Biochemist: The target is a DUF1934 domain-containing protein from Paenibacillus, with this sequence: MATGTTVQLTVESRHDGETYVQQVEGSLYRKEGTVYLRYPETDEAMGRTMTTVKIVPMEVKIIRHGEVESDQMFMVGRKLPGTYRTPFTALSLETDTQRIEADIAENTGKLQLNYDLYVNGELAGNYTIKMNYQEV

The starting minibinder is: NIRRKMRRLLRALEEIAEEGLFSDEAKEVYRRYKRAFERRKSARFSLRMLYFILVYYFAPALRRYRRRR

The two are predicted to dock like this:
């Protein structure tokens, strides 16, 4: 895999009336108009898992590999299918995305996602995810 | 109320665990997601997500537990 540029990443997640903040070192990679942001998950419940965020105009995909295997797609106005798997559990996900905002520059960037998450067809919560990165 | 459902679920799972009925795998799954719930420190898991993970993984054991009650 091509080597990316090292970035400092802040991931803010809001759900259930609470805000959670992760600060982690990750990698930024660009290919053919697509921005890729990769970082290791720091949440113990995720185990050893790497997250990749793919950003293109009007669409974001979040992919996880490792102890958690998952994917989620985000497009405003679309309820899109996804998956979540561990050695122990497999769930069908859906994301009903309300807002995507991305301000992506060469050395810094911001991404915000607002969406409803469904698990096996049932509403599981409303999420806001904000990511900010800065090249080191 | 999802918090109430989760507490009820965890009580049932704890009783099953105390009877020695969990495999080593089941013990680890229970510990991992119970800790995520108790610490309220999961950036990726809403309460409903944690609830569904536990309900779906432990469904057979929960059905057996409910029959005995």
């Amino acid at each position: 895999m091509a080597t990316g540029t090292t970035v400092q990443l802040t991931v803010e997640s809001r759900h259930d009336g609470e805000t959670y903040v992760q600060q982690v070192e990750g990698s930024l990679y660009r290919k053919e108009g697509t921005v890729y942001l990769r970082y290791p998950e720091t949440d113990e419940a995720m185990g050893r898992t790497m997250t990749t965020v793919k950003i293109v105009p009007m669409e974001v995909k979040i992919i996880r590999h490792g102890e958690v295997e998952s994917d989620q797609m985000f497009m405003v106005g679309r309820k899109l299918p996804g998956t979540y798997r561990t050695p122990f559990t497999a769930l069908s996900l859906e994301t009903d995305t309300q807002r995507i905002e991305a301000d992506i520059a060469e050395n810094t960037g911001k991404l915000q996602l607002n969406y409803d998450l469904y698990v096996n067809g049932e509403l599981a919560g409303n999420y806001t995810i904000k990511m900010n990165y800065q090249e080191v | 109320n999802i918090r109430r459902k989760m507490r009820r679920l965890l009580r049932a799972l704890e009783e099953i665990a105390e009877e020695g009925l969990f495999s080593d795998e089941a013990k680890e799954v229970y510990r991992r997601y119970k800790r995520a719930f108790e610490r309220r420190k999961s950036a990726r898991f809403s309460l409903r997500m944690l609830y569904f993970i536990l309900v779906y993984y432990f469904a057979p054991a929960l059905r057996r537990y409910r029959r005995r009650r």

What is the site like?

Structural biologist: Mostly strands, with hydrophobic residues such as Tyr84, Leu91 and Val119, plus Phe88 on a loop. The target also offers a stretch from Asp43 to Met46 that is part acidic, part nonpolar. All structures and outcomes here are predicted rather than measured, and real binding may differ.

Biochemist: Call the best design so far the template. Is V29Y a gain-of-affinity substitution?

Structural biologist: No, predicted affinity is about the same. Val29, on binder helix 2, rests against target Phe88, and tyrosine keeps that partner without finding another. The template stays.

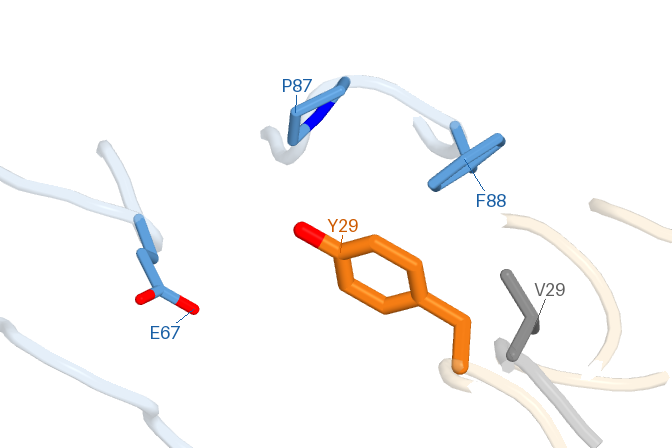
V29Y by target Glu67, Pro87 and Phe88, with the old side chain gray, the new one orange and target residues blue. The close-ups each come from a single predicted structure, whose polar contacts are dashed; the text follows the consensus of the predictions, so the two can differ.

Biochemist: Is F45I favourable for binding?

Structural biologist: It is predicted to be neutral and is not kept. Phe45, on binder helix 3, lies against target Ala45, Met46 and Tyr84. The mutant cannot be placed reliably, so whether isoleucine replaces those contacts is unclear.

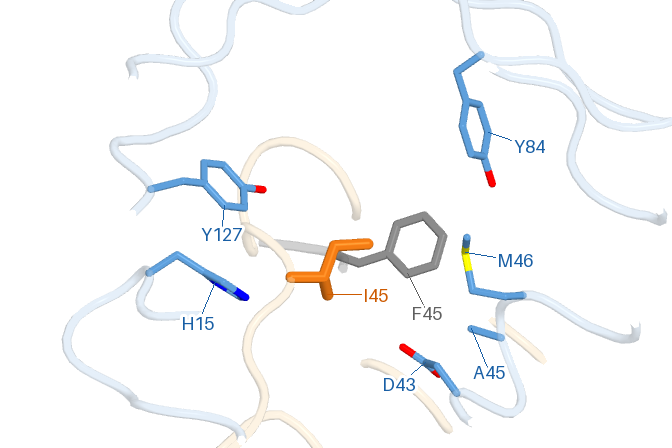
F45I overlaid on the template's pose, with target Ala45, Met46 and Tyr84.

Biochemist: Does E25I help or hurt?

Structural biologist: It hurts predicted binding. Glu25, on binder helix 2, leans on target Phe88. Isoleucine might seem a better neighbour for a ring, but the mutant's placement is too uncertain to explain the loss.

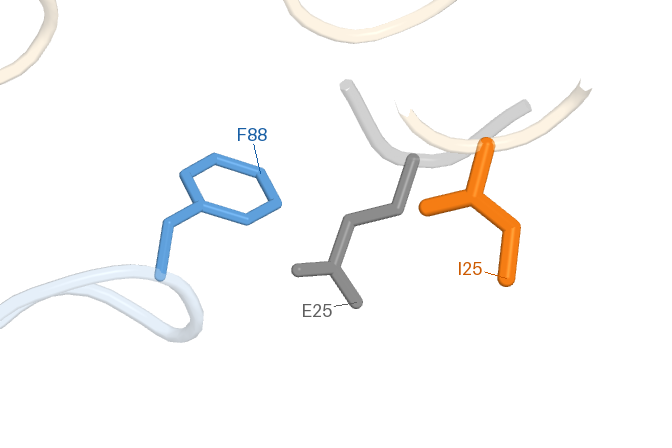
E25I beside target Phe88.

Biochemist: Is M49I+Y57L likely to hurt the interaction?

Structural biologist: Yes, it is expected to. On binder helix 3, Met49 meets target Tyr84 and Tyr57 meets target Phe88. The shorter, branched replacements may fit those rings less well, but the mutant's pose is unresolved, and neither can be blamed alone.

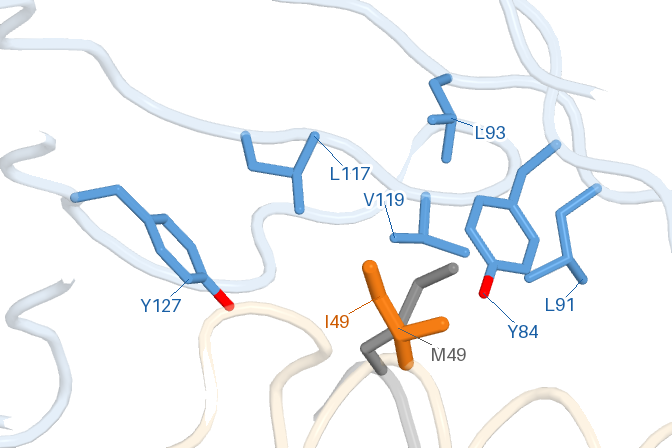
M49I among target Tyr84, Leu91 and Leu93.

Biochemist: Does Y33K gain affinity?

Structural biologist: No, it reduces predicted affinity. Tyr33, on binder helix 2, only grazes target Ala45, Tyr84 and Thr86. A charge may be unwelcome beside that uncharged patch, though there is no dependable mutant pose to show it.

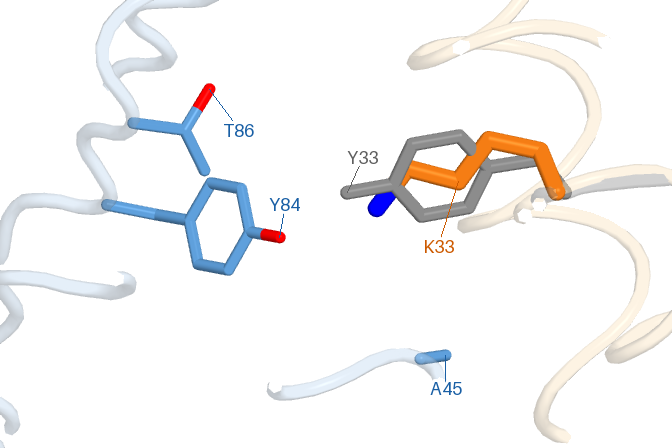
Y33K overlaid on the template's pose, with target Ala45, Tyr84 and Thr86.

Biochemist: Is R44G+R48K a favourable change?

Structural biologist: Yes, it is predicted to be favourable and becomes the template. Both sit on binder helix 3. Arg44 lies against target Glu41 and Met46, but also near the positive charge of target Arg64. Glycine just brushes target His15 and Tyr20, and plausibly relieves that repulsion. Where Arg48 rests on target Ala124, lysine hydrogen-bonds to that residue's backbone and forms a salt bridge with target Asp16. Binder Phe45 also reaches target Leu117. Either substitution could supply the gain.

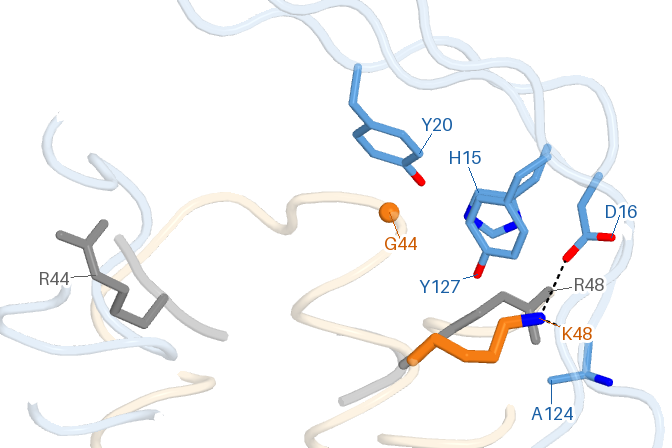
R44G+R48K with target His15, Asp16, Tyr20 and Ala124, the old binder overlaid on the new pose.

Biochemist: Does A43S help or hurt?

Structural biologist: It helps predicted binding and is carried forward. Ala43, in the binder loop before helix 3, makes a backbone hydrogen bond to target Asp43. Serine keeps it, adds a side-chain bond to the same aspartate and nestles against target Tyr20. A small hydroxyl suits a carboxylate, which may outweigh losing the salt bridge between binder Lys48 and target Asp16.

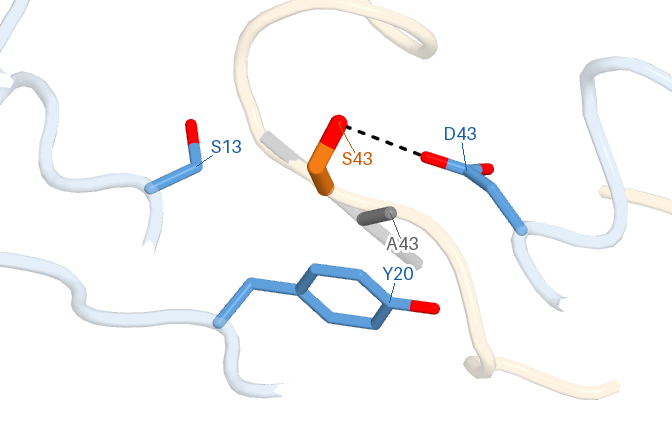
A43S with target Ser13, Tyr20 and Asp43.

Biochemist: Is M49F likely to hurt?

Structural biologist: Yes, the predicted loss is large. Phenylalanine keeps methionine's contact with target Tyr84 and adds Leu91 and Val119, but the binder shifts, and its Arg39 and Lys41 lose contacts with target Glu44. A rigid ring probably cannot settle where flexible methionine does.

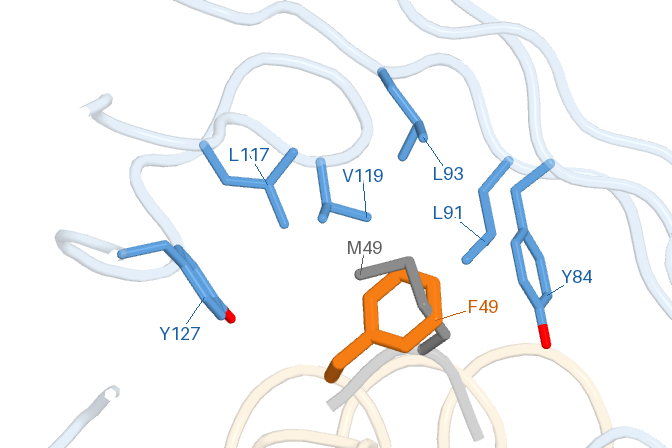
M49F among target Tyr84, Leu91 and Val119.

Biochemist: Is S23D+M49F a gain-of-affinity mutant?

Structural biologist: No, computed affinity falls sharply. Binder loop position 23 has no lasting contact with the target as either serine or aspartate. Phe49 again meets target Tyr84, Leu91 and Val119 in a shifted pose, so the phenylalanine is the likely cause.

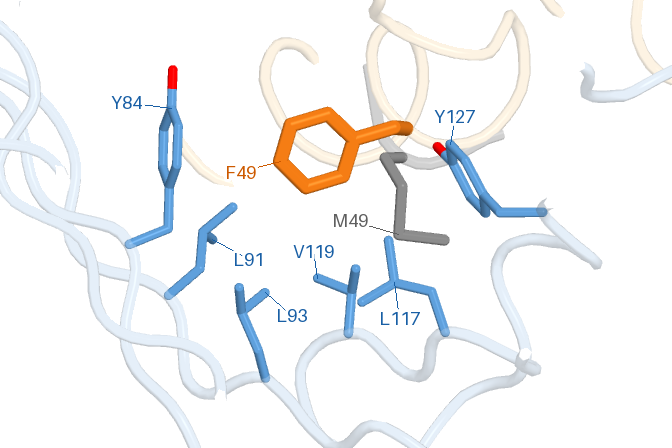
M49F with target Tyr84, Leu91 and Val119, the old binder overlaid on the new pose.

Biochemist: Is V29L favourable?

Structural biologist: No, the prediction is unfavourable. Leucine touches target Phe88 just as valine does, so the contacts offer no explanation. Size alone is unconvincing, since the larger tyrosine is tolerated in the starting design.

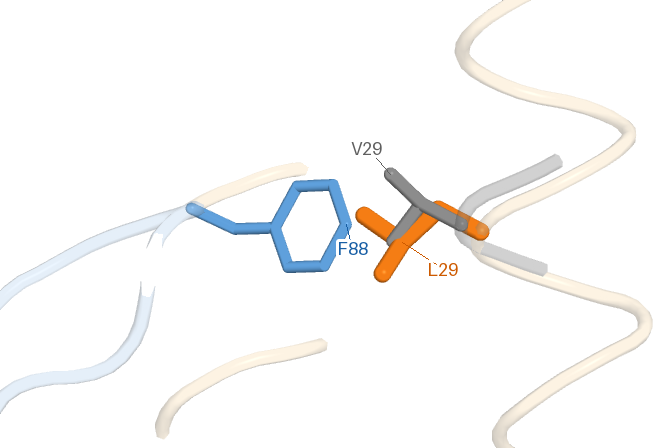
V29L beside target Phe88.

Biochemist: Does M49F+Y56S help or hurt?

Structural biologist: It hurts predicted binding badly. Tyr56, on binder helix 3, lies against target Leu91 and Asn120, whereas serine hardly reaches target Thr89 and Leu91. Phe49 makes the same contacts as before, and the pose shifts. Because M49F is so damaging alone, serine's share is unknown.

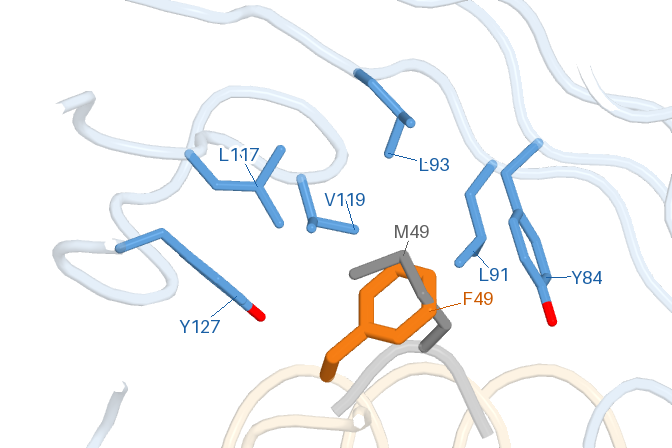
M49F with target Tyr84, Leu91 and Val119.

Biochemist: Is F45I+Y56T likely to weaken the interaction?

Structural biologist: Yes, a steep drop is predicted. In this template, binder Phe45 nests among target Met46, Gln72, Tyr84, Leu117 and Tyr127. Isoleucine manages only target Ala45 and Met46, plus a backbone hydrogen bond to Asp43. Binder Thr56 stays engaged, touching target Thr89 and Leu91 and hydrogen-bonding to Asn120. Lost aromatic packing is a plausible cause, but F45I alone is neutral in the starting design, so the threonine or the changed template may matter.

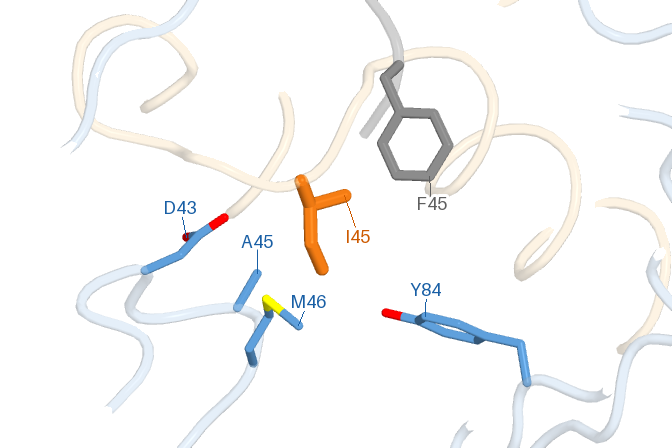
F45I with target Asp43, Ala45, Met46 and Tyr84, the old binder overlaid on the new pose.

Biochemist: Does E25R+M49R gain affinity?

Structural biologist: No, predicted affinity is far lower. Binder Glu25 now only skims target Phe88, while Met49 still rests on target Tyr84. Burying arginine at 49 among hydrophobic residues would probably be costly, but the mutant has no trustworthy pose, and the substitutions cannot be separated.

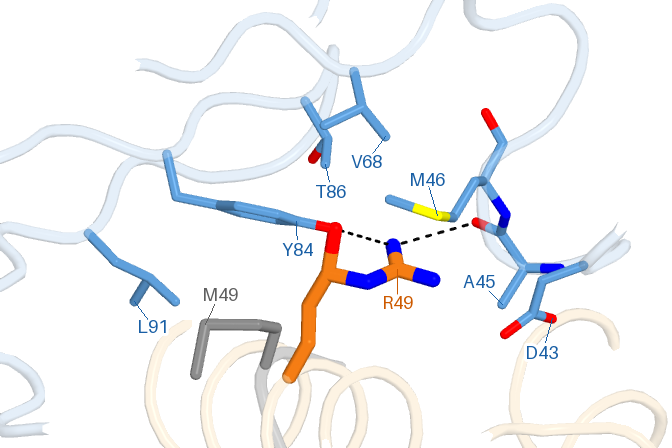
M49R with target Met46, Val68, Tyr84 and Leu91.

Biochemist: Is K41A+M49F favourable?

Structural biologist: No, it is modelled as strongly unfavourable. Binder loop residue Lys41 lies against target Glu44, their backbones hydrogen-bonded, while alanine holds no stable contact. Phe49 reaches target Leu91, Leu93 and Leu117 as well as Tyr84, yet binder Ser42 and Ser43 lose hydrogen bonds to the target. The extra hydrophobic contact apparently does not compensate.

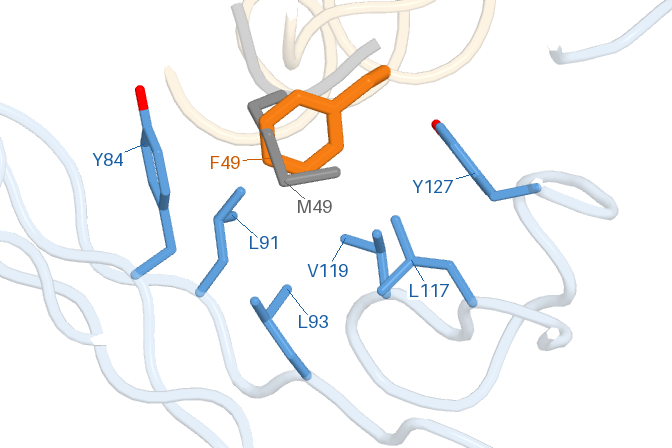
M49F among target Tyr84, Leu91, Leu93 and Leu117.

Biochemist: Does A36W+F45L help or hurt?

Structural biologist: It hurts, by a large predicted margin. On binder helix 2, tryptophan presses against target Glu44 and Ala45, which Ala36 scarcely reaches. Leu45 trades phenylalanine's pocket, including target Tyr84 and Leu117, for contact with target Ala45 and a backbone bond to Asp43. That again suggests the ring matters in this template, although tryptophan's bulk could contribute.

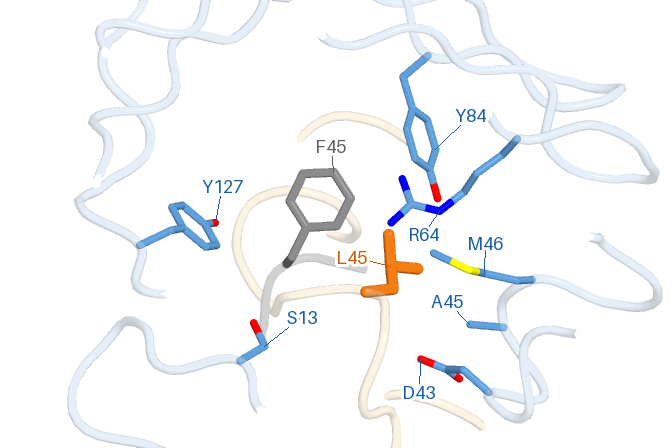
F45L with target Asp43, Ala45 and Tyr84.

Biochemist: Is K41P+F52L likely to hurt?

Structural biologist: No, the predicted interaction stays about the same, and the template is retained. Proline gives up lysine's contacts with target Glu44 and only brushes Tyr20 and Asp43. On binder helix 3, Phe52 touches target Leu91 and Val119, and leucine keeps Val119. So the backbone bond at binder position 41 looks dispensable.

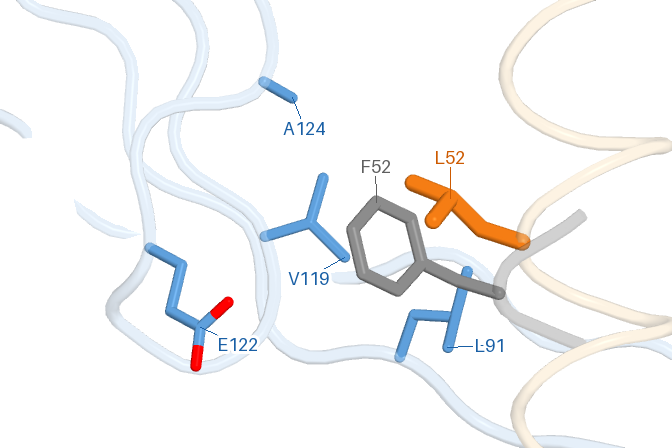
F52L with target Leu91, Val119, Glu122 and Ala124.

Biochemist: Is K48R+L50F a gain-of-affinity mutant?

Structural biologist: Yes, predicted affinity improves, and this becomes the template. The restored Arg48 keeps lysine's contacts with target Ala124 and adds hydrogen bonds to target His15 and Tyr127, as its broad guanidinium group allows. Also on binder helix 3, Leu50 hardly reaches target Ala45, whereas phenylalanine covers target Asp43, Ala45 and Met46, perhaps filling spare room. Neither substitution can take sole credit.

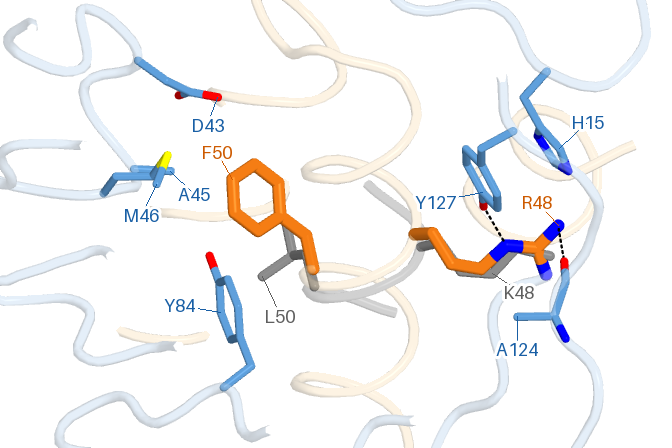
K48R+L50F with target His15, Asp43, Ala45, Met46, Ala124 and Tyr127.

Biochemist: Is M6V+P60E favourable?

Structural biologist: No, it is predicted to be highly unfavourable. Neither binder position, 6 on helix 1 or 60 on helix 3, has a persistent target contact before or after. Elsewhere, binder Arg32 and Tyr33 leave target Ala45, and Tyr33 finds target Thr86 and Phe88. The binder's own helix packing may be altered, but the contacts do not establish a cause.

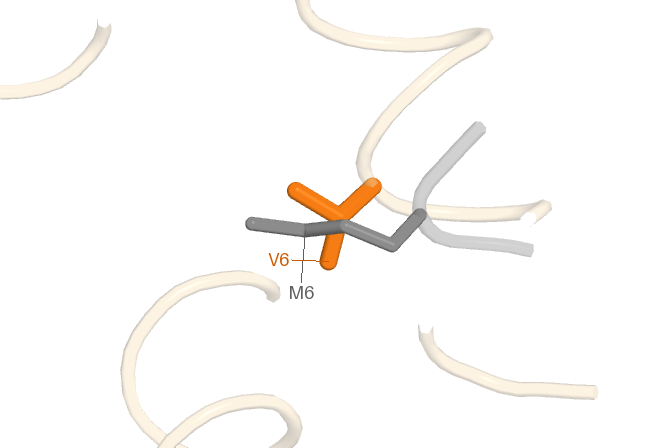
M6V, with no target residue near enough to draw.

Biochemist: Which design is best overall?

Structural biologist: The one carrying A43S+R44G+L50F, with position 48 back to arginine. It is predicted to bind far better than the starting design, with a confidently modelled interface. Its sequence is: NIRRKMRRLLRALEEIAEEGLFSDEAKEVYRRYKRAFERRKSSGFSLRMFYFILVYYFAPALRRYRRRR

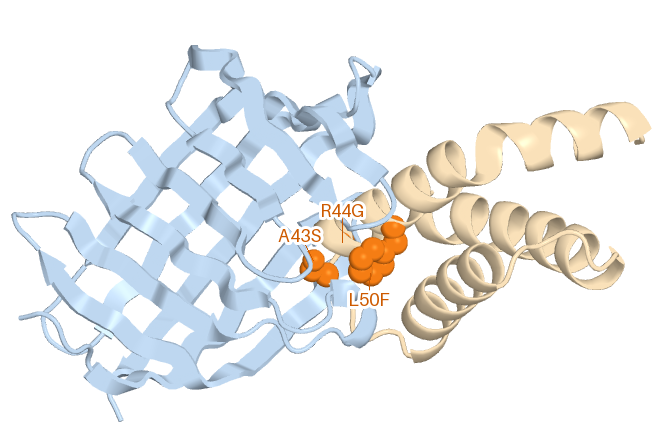
The final complex, target pale blue and binder pale orange, with side chains that differ from the start as orange spheres.

Biochemist: What does this target want from a binder?

Structural biologist: The predictions favour a hydrophobic face on binder helix 3. That means aromatic Phe45 against target Tyr84, Leu93 and Leu117, flexible Met49 against target Tyr84 and Leu93, and Phe50 over target Ala45 and Met46. Binder Phe52, Ile53, Tyr56 and Tyr57 extend the face across target Phe88, Thr89, Leu91 and Val119, and leucine appears tolerable at 52.

Around it, they favour small binder residues, serine at 43 and glycine at 44, and a hydrogen-bond donor, Arg48, facing target His15, Ala124 and Tyr127. On binder helix 2, Glu25 and Val29 meet target Phe88 and Tyr33 meets target Ala45, while Arg32, Arg35 and Arg39 pair with target Glu67 or Glu44.

They argue against phenylalanine at binder position 49, isoleucine at 25, leucine at 29 and lysine at 33. Less certainly, because the evidence comes from paired substitutions, they discourage a charge at 49, a positive residue near target Arg64, and shrinking binder Phe45 once it is well seated, or Tyr56. Even positions away from the interface cannot be assumed free to change.